Engineer: The target is a GNAT family N-acetyltransferase from Streptomyces: MKNEPLSIPKSVRFVGLSERALRALADGDLAGGSAEAGVALDEHFVGERARWIFGYRADQLAKDPSAAPWITRAAVSEPDGVVVGDAGFHGPPDEAGMVEVGYTVVPGYRRQGYARAMLRALLVRAAAEPGVRTVRARIGSDNTASLASIEGFGFTRVGEQGNERDGLTIVFEVPADAIQGGAPQRGCESLPGAAPQVRPRGPIETEAARRLADALKNE

The starting nanobody, numbered sequentially along its chain, is: QVKLQESGGGLVQPGESLTLSCAVSVRISDLLSLGWYRQAPGKQREMVASINYRGITNYLDSVKGRFTVSRDNTKNTVKLQMNSLKPEDTAIYYCNAIEPRSHNLYDYWGQGTQVTVSS

Predicted starting complex, target first:
């Protein structure tokens, strides 16, 4: 998180990604996905990791359409009208009323306050949802940008997953009724993107997907 | 929190079989992929077998036909059936899970279970 000079806070609105949009993106069809979403999506939305996630989300919607209001949406900057990332919950609240947030900023828009804007919008929504009692964020211990993005929103560390050898993830939670106001106590943005991602590569669905994964490991 | 616990390792003779099992602390239908990696002394960890959320499997060439990965959504387990074991299969075997997050994939690993194939 960088400490920017005082500025007008960034604002985003969300555009839903239908099952059709998600499947187009999973197939690498950026133009088709953009047409279906009604906004110009960034190339980041058809990167290898995005395609895997959006395929998974499309199947999630096919199996449980009630997930649609909770899962991934495109985040559009206001007043610029440009897609700056995506954000959403991993699914509807569980039996304890917990939802987990996830958000990603398009690389060219990082360190401009959009991560915090997306998180703020998700927290405001969570506070308004009657079935939500707790919001969870899971952040890799070396992901300083994401750790900074949650500062001032009332998150507390409640646990951890993994270990230092295989990657340590810190679990943060905030009660939904503690989100009033939604604004961070201090506006804080810092370092770019997540720490190095998966290194061994995750499993690949097909031989073609495996060859693509191998080609990308040299970047 | 995703936690993985392997079991079923041990010492066997060449040609024998073992079944590894991995208990998963979350609903495995919420995971993108589950699988098994192994690491022999002095070597890098390598993928052995995987099964994704659609049930599609993938195998290391040297184990194809001998090993079978499967999952049981009701028991929240993933298994590796290892048949016709060879000394070169000796390694620590790790259960692996991949959880999707917006544009990110996060790996989770078990502590490992030793498989030793003696001569």
């Amino acid at each position: 998180m960088k400490n920017e000079p005082l500025s007008i806070p960034k604002s985003v609105r969300f555009v839903g990604l239908s099952e059709r949009a998600l499947r187009a993106l999973a197939d690498g069809d950026l133009a088709g996905g953009s047409a279906e979403a009604g906004v110009a999506l960034d190339e980041h939305f058809v990167g290898e990791r995005a395609r895997w996630i959006f395929g998974y989300r499309a199947d999630q919607l096919a199996k449980d359409p009630s997930a649609a209001p909770w899962i991934t949406r495109a985040a559009v900057s206001e007043p610029d009208g440009v897609v700056v990332g995506d954000a959403g919950f991993h699914g509807p609240p569980d039996e304890a009323g917990m939802v987990e947030v996830g958000y990603t900023v398009v690389p060219g828009y990082r360190r401009q306050g959009y991560a915090r804007a997306m998180l703020r919008a998700l927290l405001v929504r969570a506070a308004a949802e009657p079935g939500v009692r707790t919001v969870r964020a899971r952040i890799g211990s070396d992901n300083t940008a994401s750790l900074a993005s949650i500062e001032g929103f009332g998150f507390t560390r409640v646990g951890e997953q993994g270990n230092e050898r295989d990657g340590l993830t810190i679990v943060f939670e905030v009660p939904a009724d503690a989100i009033q106001g939604g604004a961070p106590q201090r506006g804080c943005e810092s370092l770019p993107g997540a720490a190095p991602q998966v290194r061994p590569r995750g499993p690949i669905e097909t031989e073609a997907a495996r060859r693509l994964a191998d080609a990308l490991k040299n970047e | 929190q995703v936690k993985l616990q392997e079991s079923g390792g041990g010492l066997v003779q060449p040609g024998e079989s073992l079944t590894l099992s991995c208990a998963v602390s979350v609903r495995i239908s919420d995971l993108l992929s589950l699988g098994w990696y192994r690491q022999a002394p002095g070597k890098q960890r390598e993928m052995v077998a995987s099964i994704n959320y659609r049930g599609i499997t993938n195998y290391l060439d040297s184990v194809k036909g001998r090993f079978t990965v499967s999952r049981d959504n009701t028991k929240n387990t993933v298994k590796l059936q290892m048949n016709s074991l060879k000394p070169e299969d000796t390694a620590i075997y790790y259960c692996n899970a991949i959880e999707p997050r917006s544009h990110n994939l996060y790996d989770y690993w078990g502590q490992g279970t030793q498989v030793t194939v003696s001569s």

Analyst: Every structure and outcome here is a computed prediction, with no experimental confirmation.

Engineer: Does Y53→M in CDR2 strengthen the binder's hold on the target?

Analyst: No, predicted binding gets weaker. Methionine gives up the aromatic ring and hydroxyl, but neither design is placed reliably on the target, so contacts can't explain the drop.

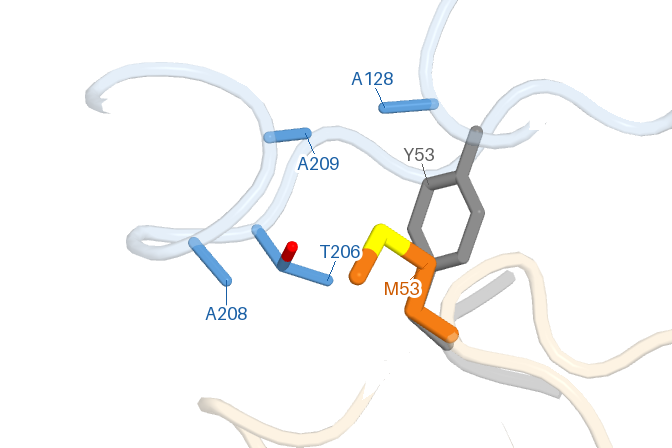
Y53→M near target A128, T206, A208 and A209, with the old binder overlaid on the new pose, the old side chain gray, the new one orange and target residues blue. The close-ups each come from a single predicted structure, whose polar contacts are dashed; the discussion ignores those that don't recur across predictions.

Engineer: Should D30→M in CDR1 go into affinity maturation?

Analyst: No, it is predicted to undermine binding. A negative charge gives way to a flexible hydrophobic chain, and the binding position remains uncertain.

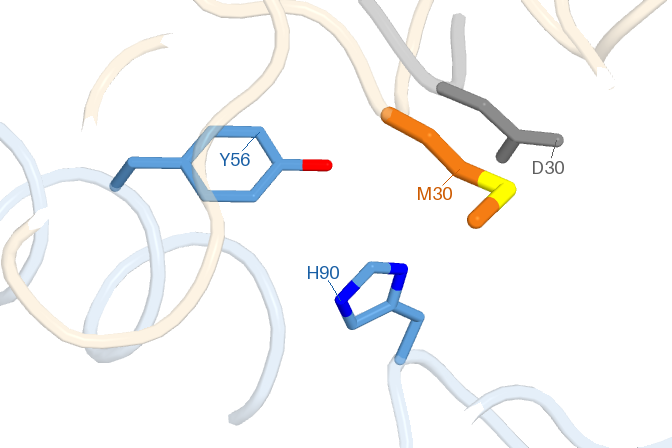
D30→M with target Y56 and H90.

Engineer: How does D30→E + R54→G + S102→G + D107→S, spanning all three CDRs, fare?

Analyst: It fares worse in the prediction. The glycines may loosen their loops, but without a dependable pose or separate variants, no single mutation can be blamed.

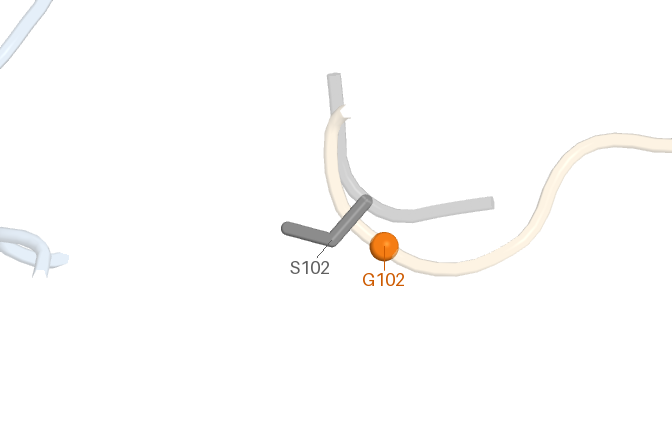
S102→G, with the old binder overlaid on the new pose and no target residue close enough to draw.

Engineer: Does N58→R in CDR2 tighten binding?

Analyst: No, modelled binding weakens. It adds a long, positive side chain, but there is still no trustworthy interface to interpret. The starting design remains the reference.

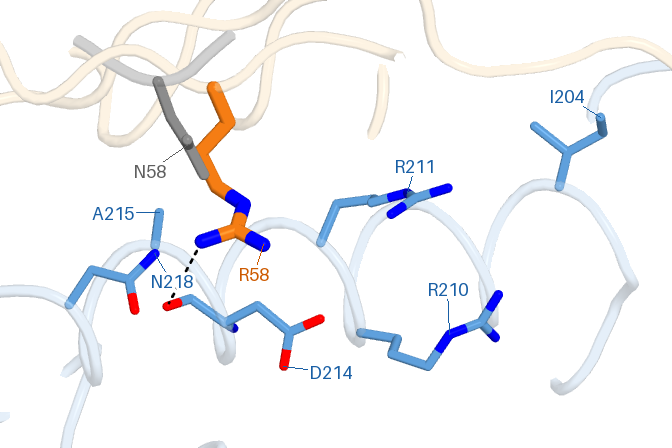
N58→R with target I204, R210, R211, D214, A215 and N218.

Engineer: Is L32→I in CDR1 worth carrying forward?

Analyst: Yes, it is predicted to boost binding, and this variant becomes the reference. The binder now has a credible pose, with its I32 against the target's helical W52 and Y56. Isoleucine is as hydrophobic as leucine but branches nearer the backbone, which may fit those rings better or steady the loop.

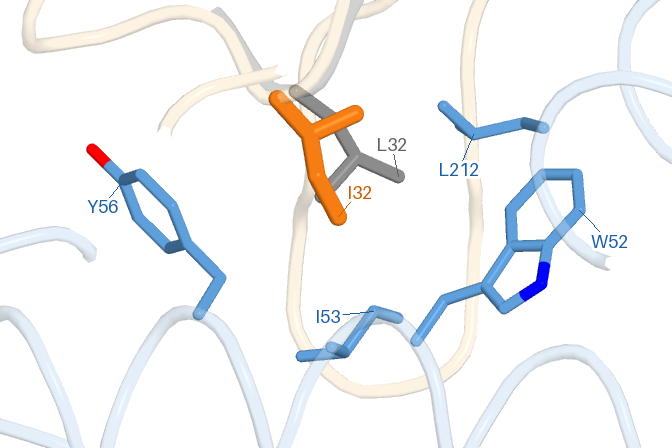
L32→I with target W52, I53, Y56 and L212.

Engineer: How does L105→Y in CDR3 compare with that reference?

Analyst: Its predicted binding is far worse. The binder's L105 nestles against target R49, W52 and I53, whereas the tyrosine variant has no reliable placement. That patch may not accommodate a larger, rigid ring.

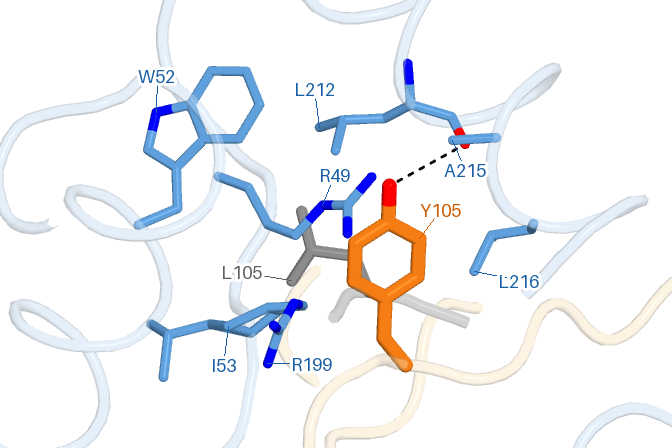
L105→Y with target residues including R49, W52, I53 and L212.

Engineer: Does E99→D + S102→P + H103→Q + N104→Q in CDR3 strengthen the hold?

Analyst: Yes, predicted binding strengthens, making this the new reference. The pose shifts, though binder D99 keeps the salt bridge that E99 makes with target R138. Binder position 102 trades hydrogen bonds to target D86 and T104 for proline contacts along the E100–G102 strand.

At binder 103, histidine hydrogen-bonds to target H44 and D86. Glutamine instead bonds to T72 and, through its backbone, to R49. Binder 104 goes from grazing target I53 to resting on T104. Proline may stiffen the loop usefully, but the gain belongs to the whole set.

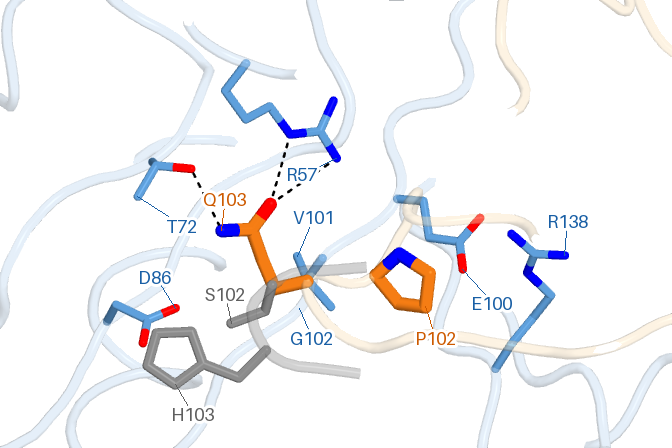
H103→Q and S102→P near target residues including T72, D86, E100, V101 and G102, with the old binder overlaid on the new pose.

Engineer: Should S33→R in CDR1 go into affinity maturation?

Analyst: Yes, the prediction shows better binding, so it joins the reference. Both side chains touch target W52, but arginine can cover more of the ring and might add a cation–π attraction.

The pose also shifts. Binder Y53 gains a hydrogen bond to target D59, the R101 backbone bonds to target H90, and P102 meets target R138. Binder Q1 loses target E160 and Q161, and D30 loses its backbone bond to target Y56.

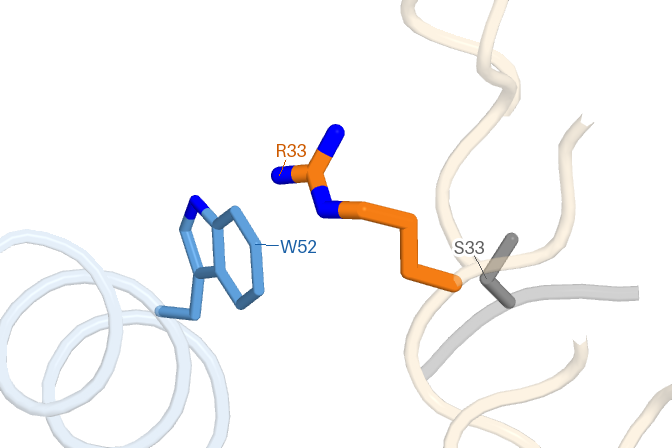
S33→R with target W52.

Engineer: How does R33→L fare against the updated reference?

Analyst: Far worse, by prediction. Leucine leaves target W52 for L212 and A215. As the binder moves, its I32 loses target I53, and its Q103 loses backbone pairing with target Y103. Hydrophobicity alone apparently can't replace arginine beside the tryptophan.

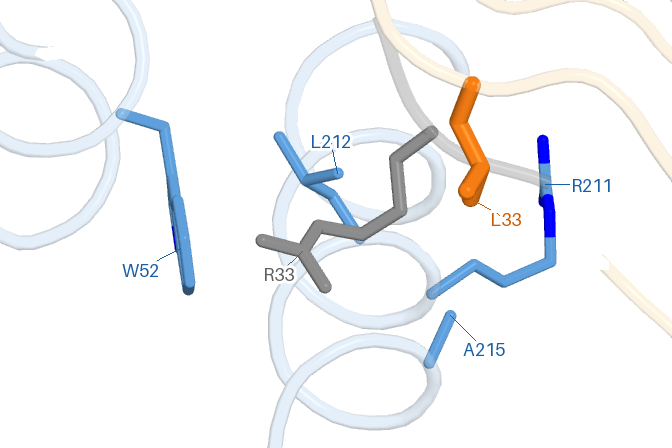
R33→L with target W52, R211, L212 and A215.

Engineer: Does Y53→W + R101→I + P102→A + L105→F, across CDR2 and CDR3, improve the grip?

Analyst: No, computed binding gets much weaker and the pose becomes uncertain. In the reference, binder Y53 hydrogen-bonds to target G55, Y56 and D59. Binder R101 and P102 lie against target R138, and L105 against R49 and I53. Removing R101 eliminates a like-charge pairing with R138, but any benefit is hidden, and the loss can't be assigned to one mutation.

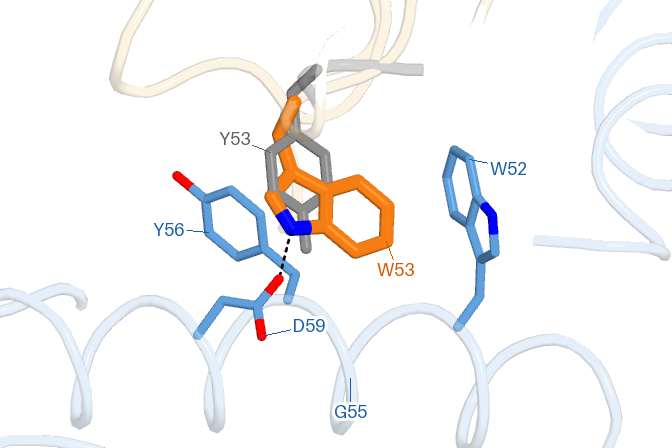
Y53→W with target W52, G55, Y56 and D59.

Engineer: Is Y53→K on its own one to keep?

Analyst: No, it is expected to undermine binding severely, and the model can't place the binder with confidence. Lysine could in principle pair with target D59, but tyrosine both hydrogen-bonds there and lies against Y56. Methionine also does worse in the starting design, suggesting that a flexible chain is a poor substitute for this ring and hydroxyl.

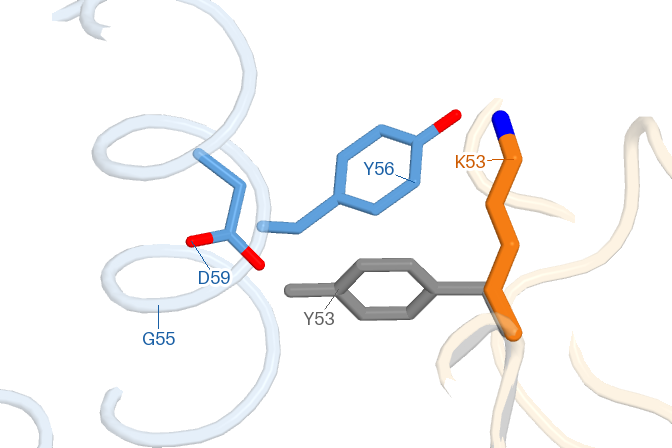
Y53→K near target G55, Y56 and D59, with the variant overlaid on the earlier pose.

Engineer: How does R33→T compare?

Analyst: It fares far worse in the prediction. Like leucine, threonine ends up on target L212 instead of W52. In the shifted pose, binder I98 also loses W52, and I32 loses target I53. Arginine outperforms serine, leucine and threonine, plausibly because its reach and flat, charged tip suit the tryptophan.

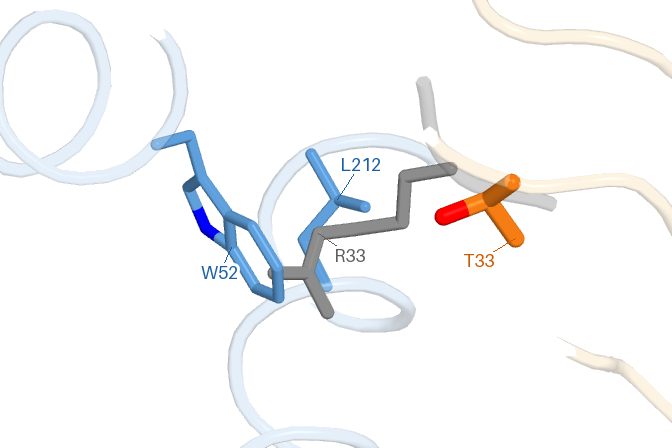
R33→T with target W52 and L212.

Engineer: Does Y108→V in CDR3 strengthen binding?

Analyst: No, predicted binding falls sharply. Tyrosine rests on target G167 and hydrogen-bonds to T169, while valine only brushes Q161. The binder shifts, and its framework R45 gains a salt bridge to target D166 but approaches the like-charged R165. Valine probably lacks the reach and hydroxyl this site favors.

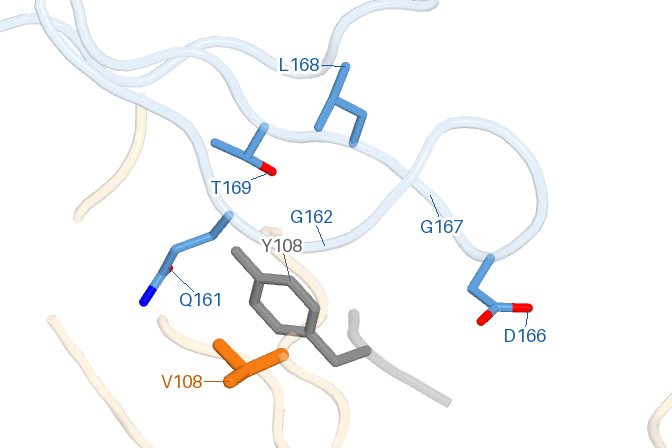
Y108→V with target Q161, G162 and D166–T169.

Engineer: Should L105→V go into affinity maturation?

Analyst: No, modelled binding suffers badly, with no dependable pose. Binder L105 touches target R49 and I53, and its backbone hydrogen-bonds to R49. Since both smaller valine and larger tyrosine do poorly, leucine's particular length and shape seem to matter.

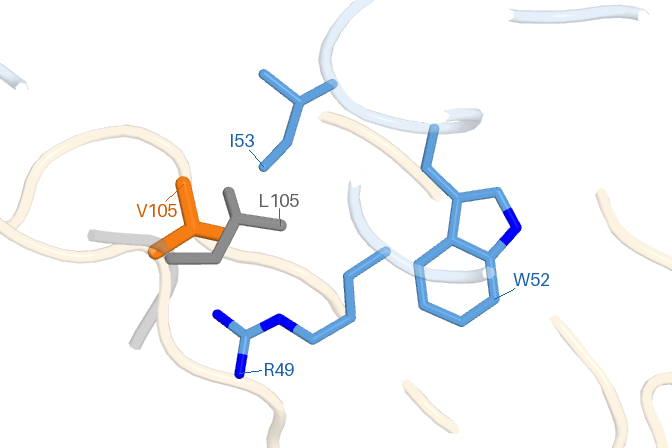
L105→V with target R49, W52 and I53.

Engineer: How does R54→S + R101→Q + P102→Y + Y106→L, in CDR2 and CDR3, fare?

Analyst: It is predicted to fare far worse, and its placement is unreliable. Binder R54 and R101 sit near the like-charged target R23 and R138, but R54 also forms a salt bridge with target D59. Binder P102 touches target R138 and T169, while Y106 covers G140 and G167–T169 and hydrogen-bonds to the L168 backbone. Any of these substitutions could contribute to the loss.

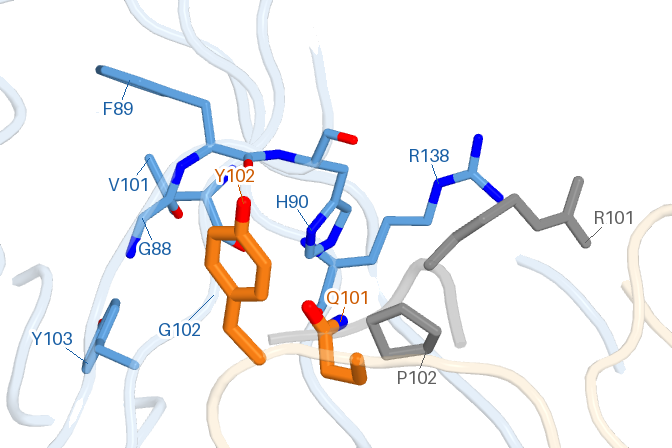
P102→Y and R101→Q near target residues including H90, G102, Y103 and R138, with the variant overlaid on the earlier pose.

Engineer: Which design is best overall?

Analyst: The one carrying L32→I + S33→R + E99→D + S102→P + H103→Q + N104→Q. Its predicted binding is far better than the start's, and its interface is confidently modelled.

Its sequence is: QVKLQESGGGLVQPGESLTLSCAVSVRISDLIRLGWYRQAPGKQREMVASINYRGITNYLDSVKGRFTVSRDNTKNTVKLQMNSLKPEDTAIYYCNAIDPRPQQLYDYWGQGTQVTVSS

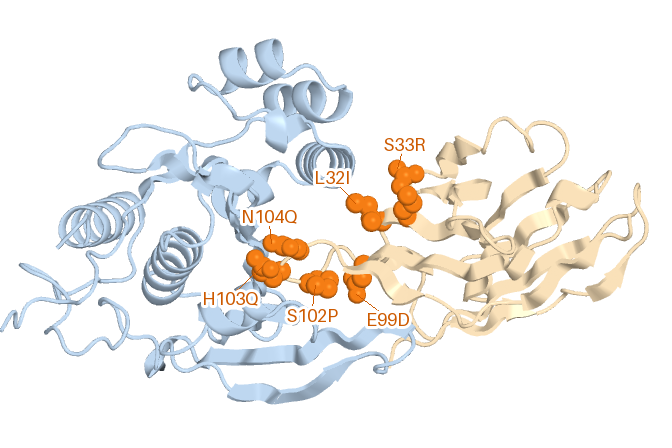
The final complex, with the target pale blue, the binder pale orange and side chains that differ from the start as orange spheres.

Engineer: What does this target want from a binder?

Analyst: The predictions favor covering two regions. On the target's R49–D59 helix, they favor the binder's branched, hydrophobic I32 against W52, I53 and Y56, and its long, cationic R33 on W52. Binder Y53 supplies a ring and hydrogen bonds around Y56 and D59, and L105 fits against R49 and I53. Binder R54 and D107 add salt bridges to target D59 and R49, though neither is tested alone.

On the target's strands and adjoining loop, the predictions favor tyrosine at binder 108, reaching G167 and T169. Binder Y106 lies alongside, P102 meets target R138, and Q103 pairs its backbone with target Y103 and R138, but these three change only within combinations.

They disfavor leucine or threonine at binder 33, methionine or lysine at 53, tyrosine or valine at 105, and valine at 108. Side-chain shape appears to count for more here than hydrophobicity alone.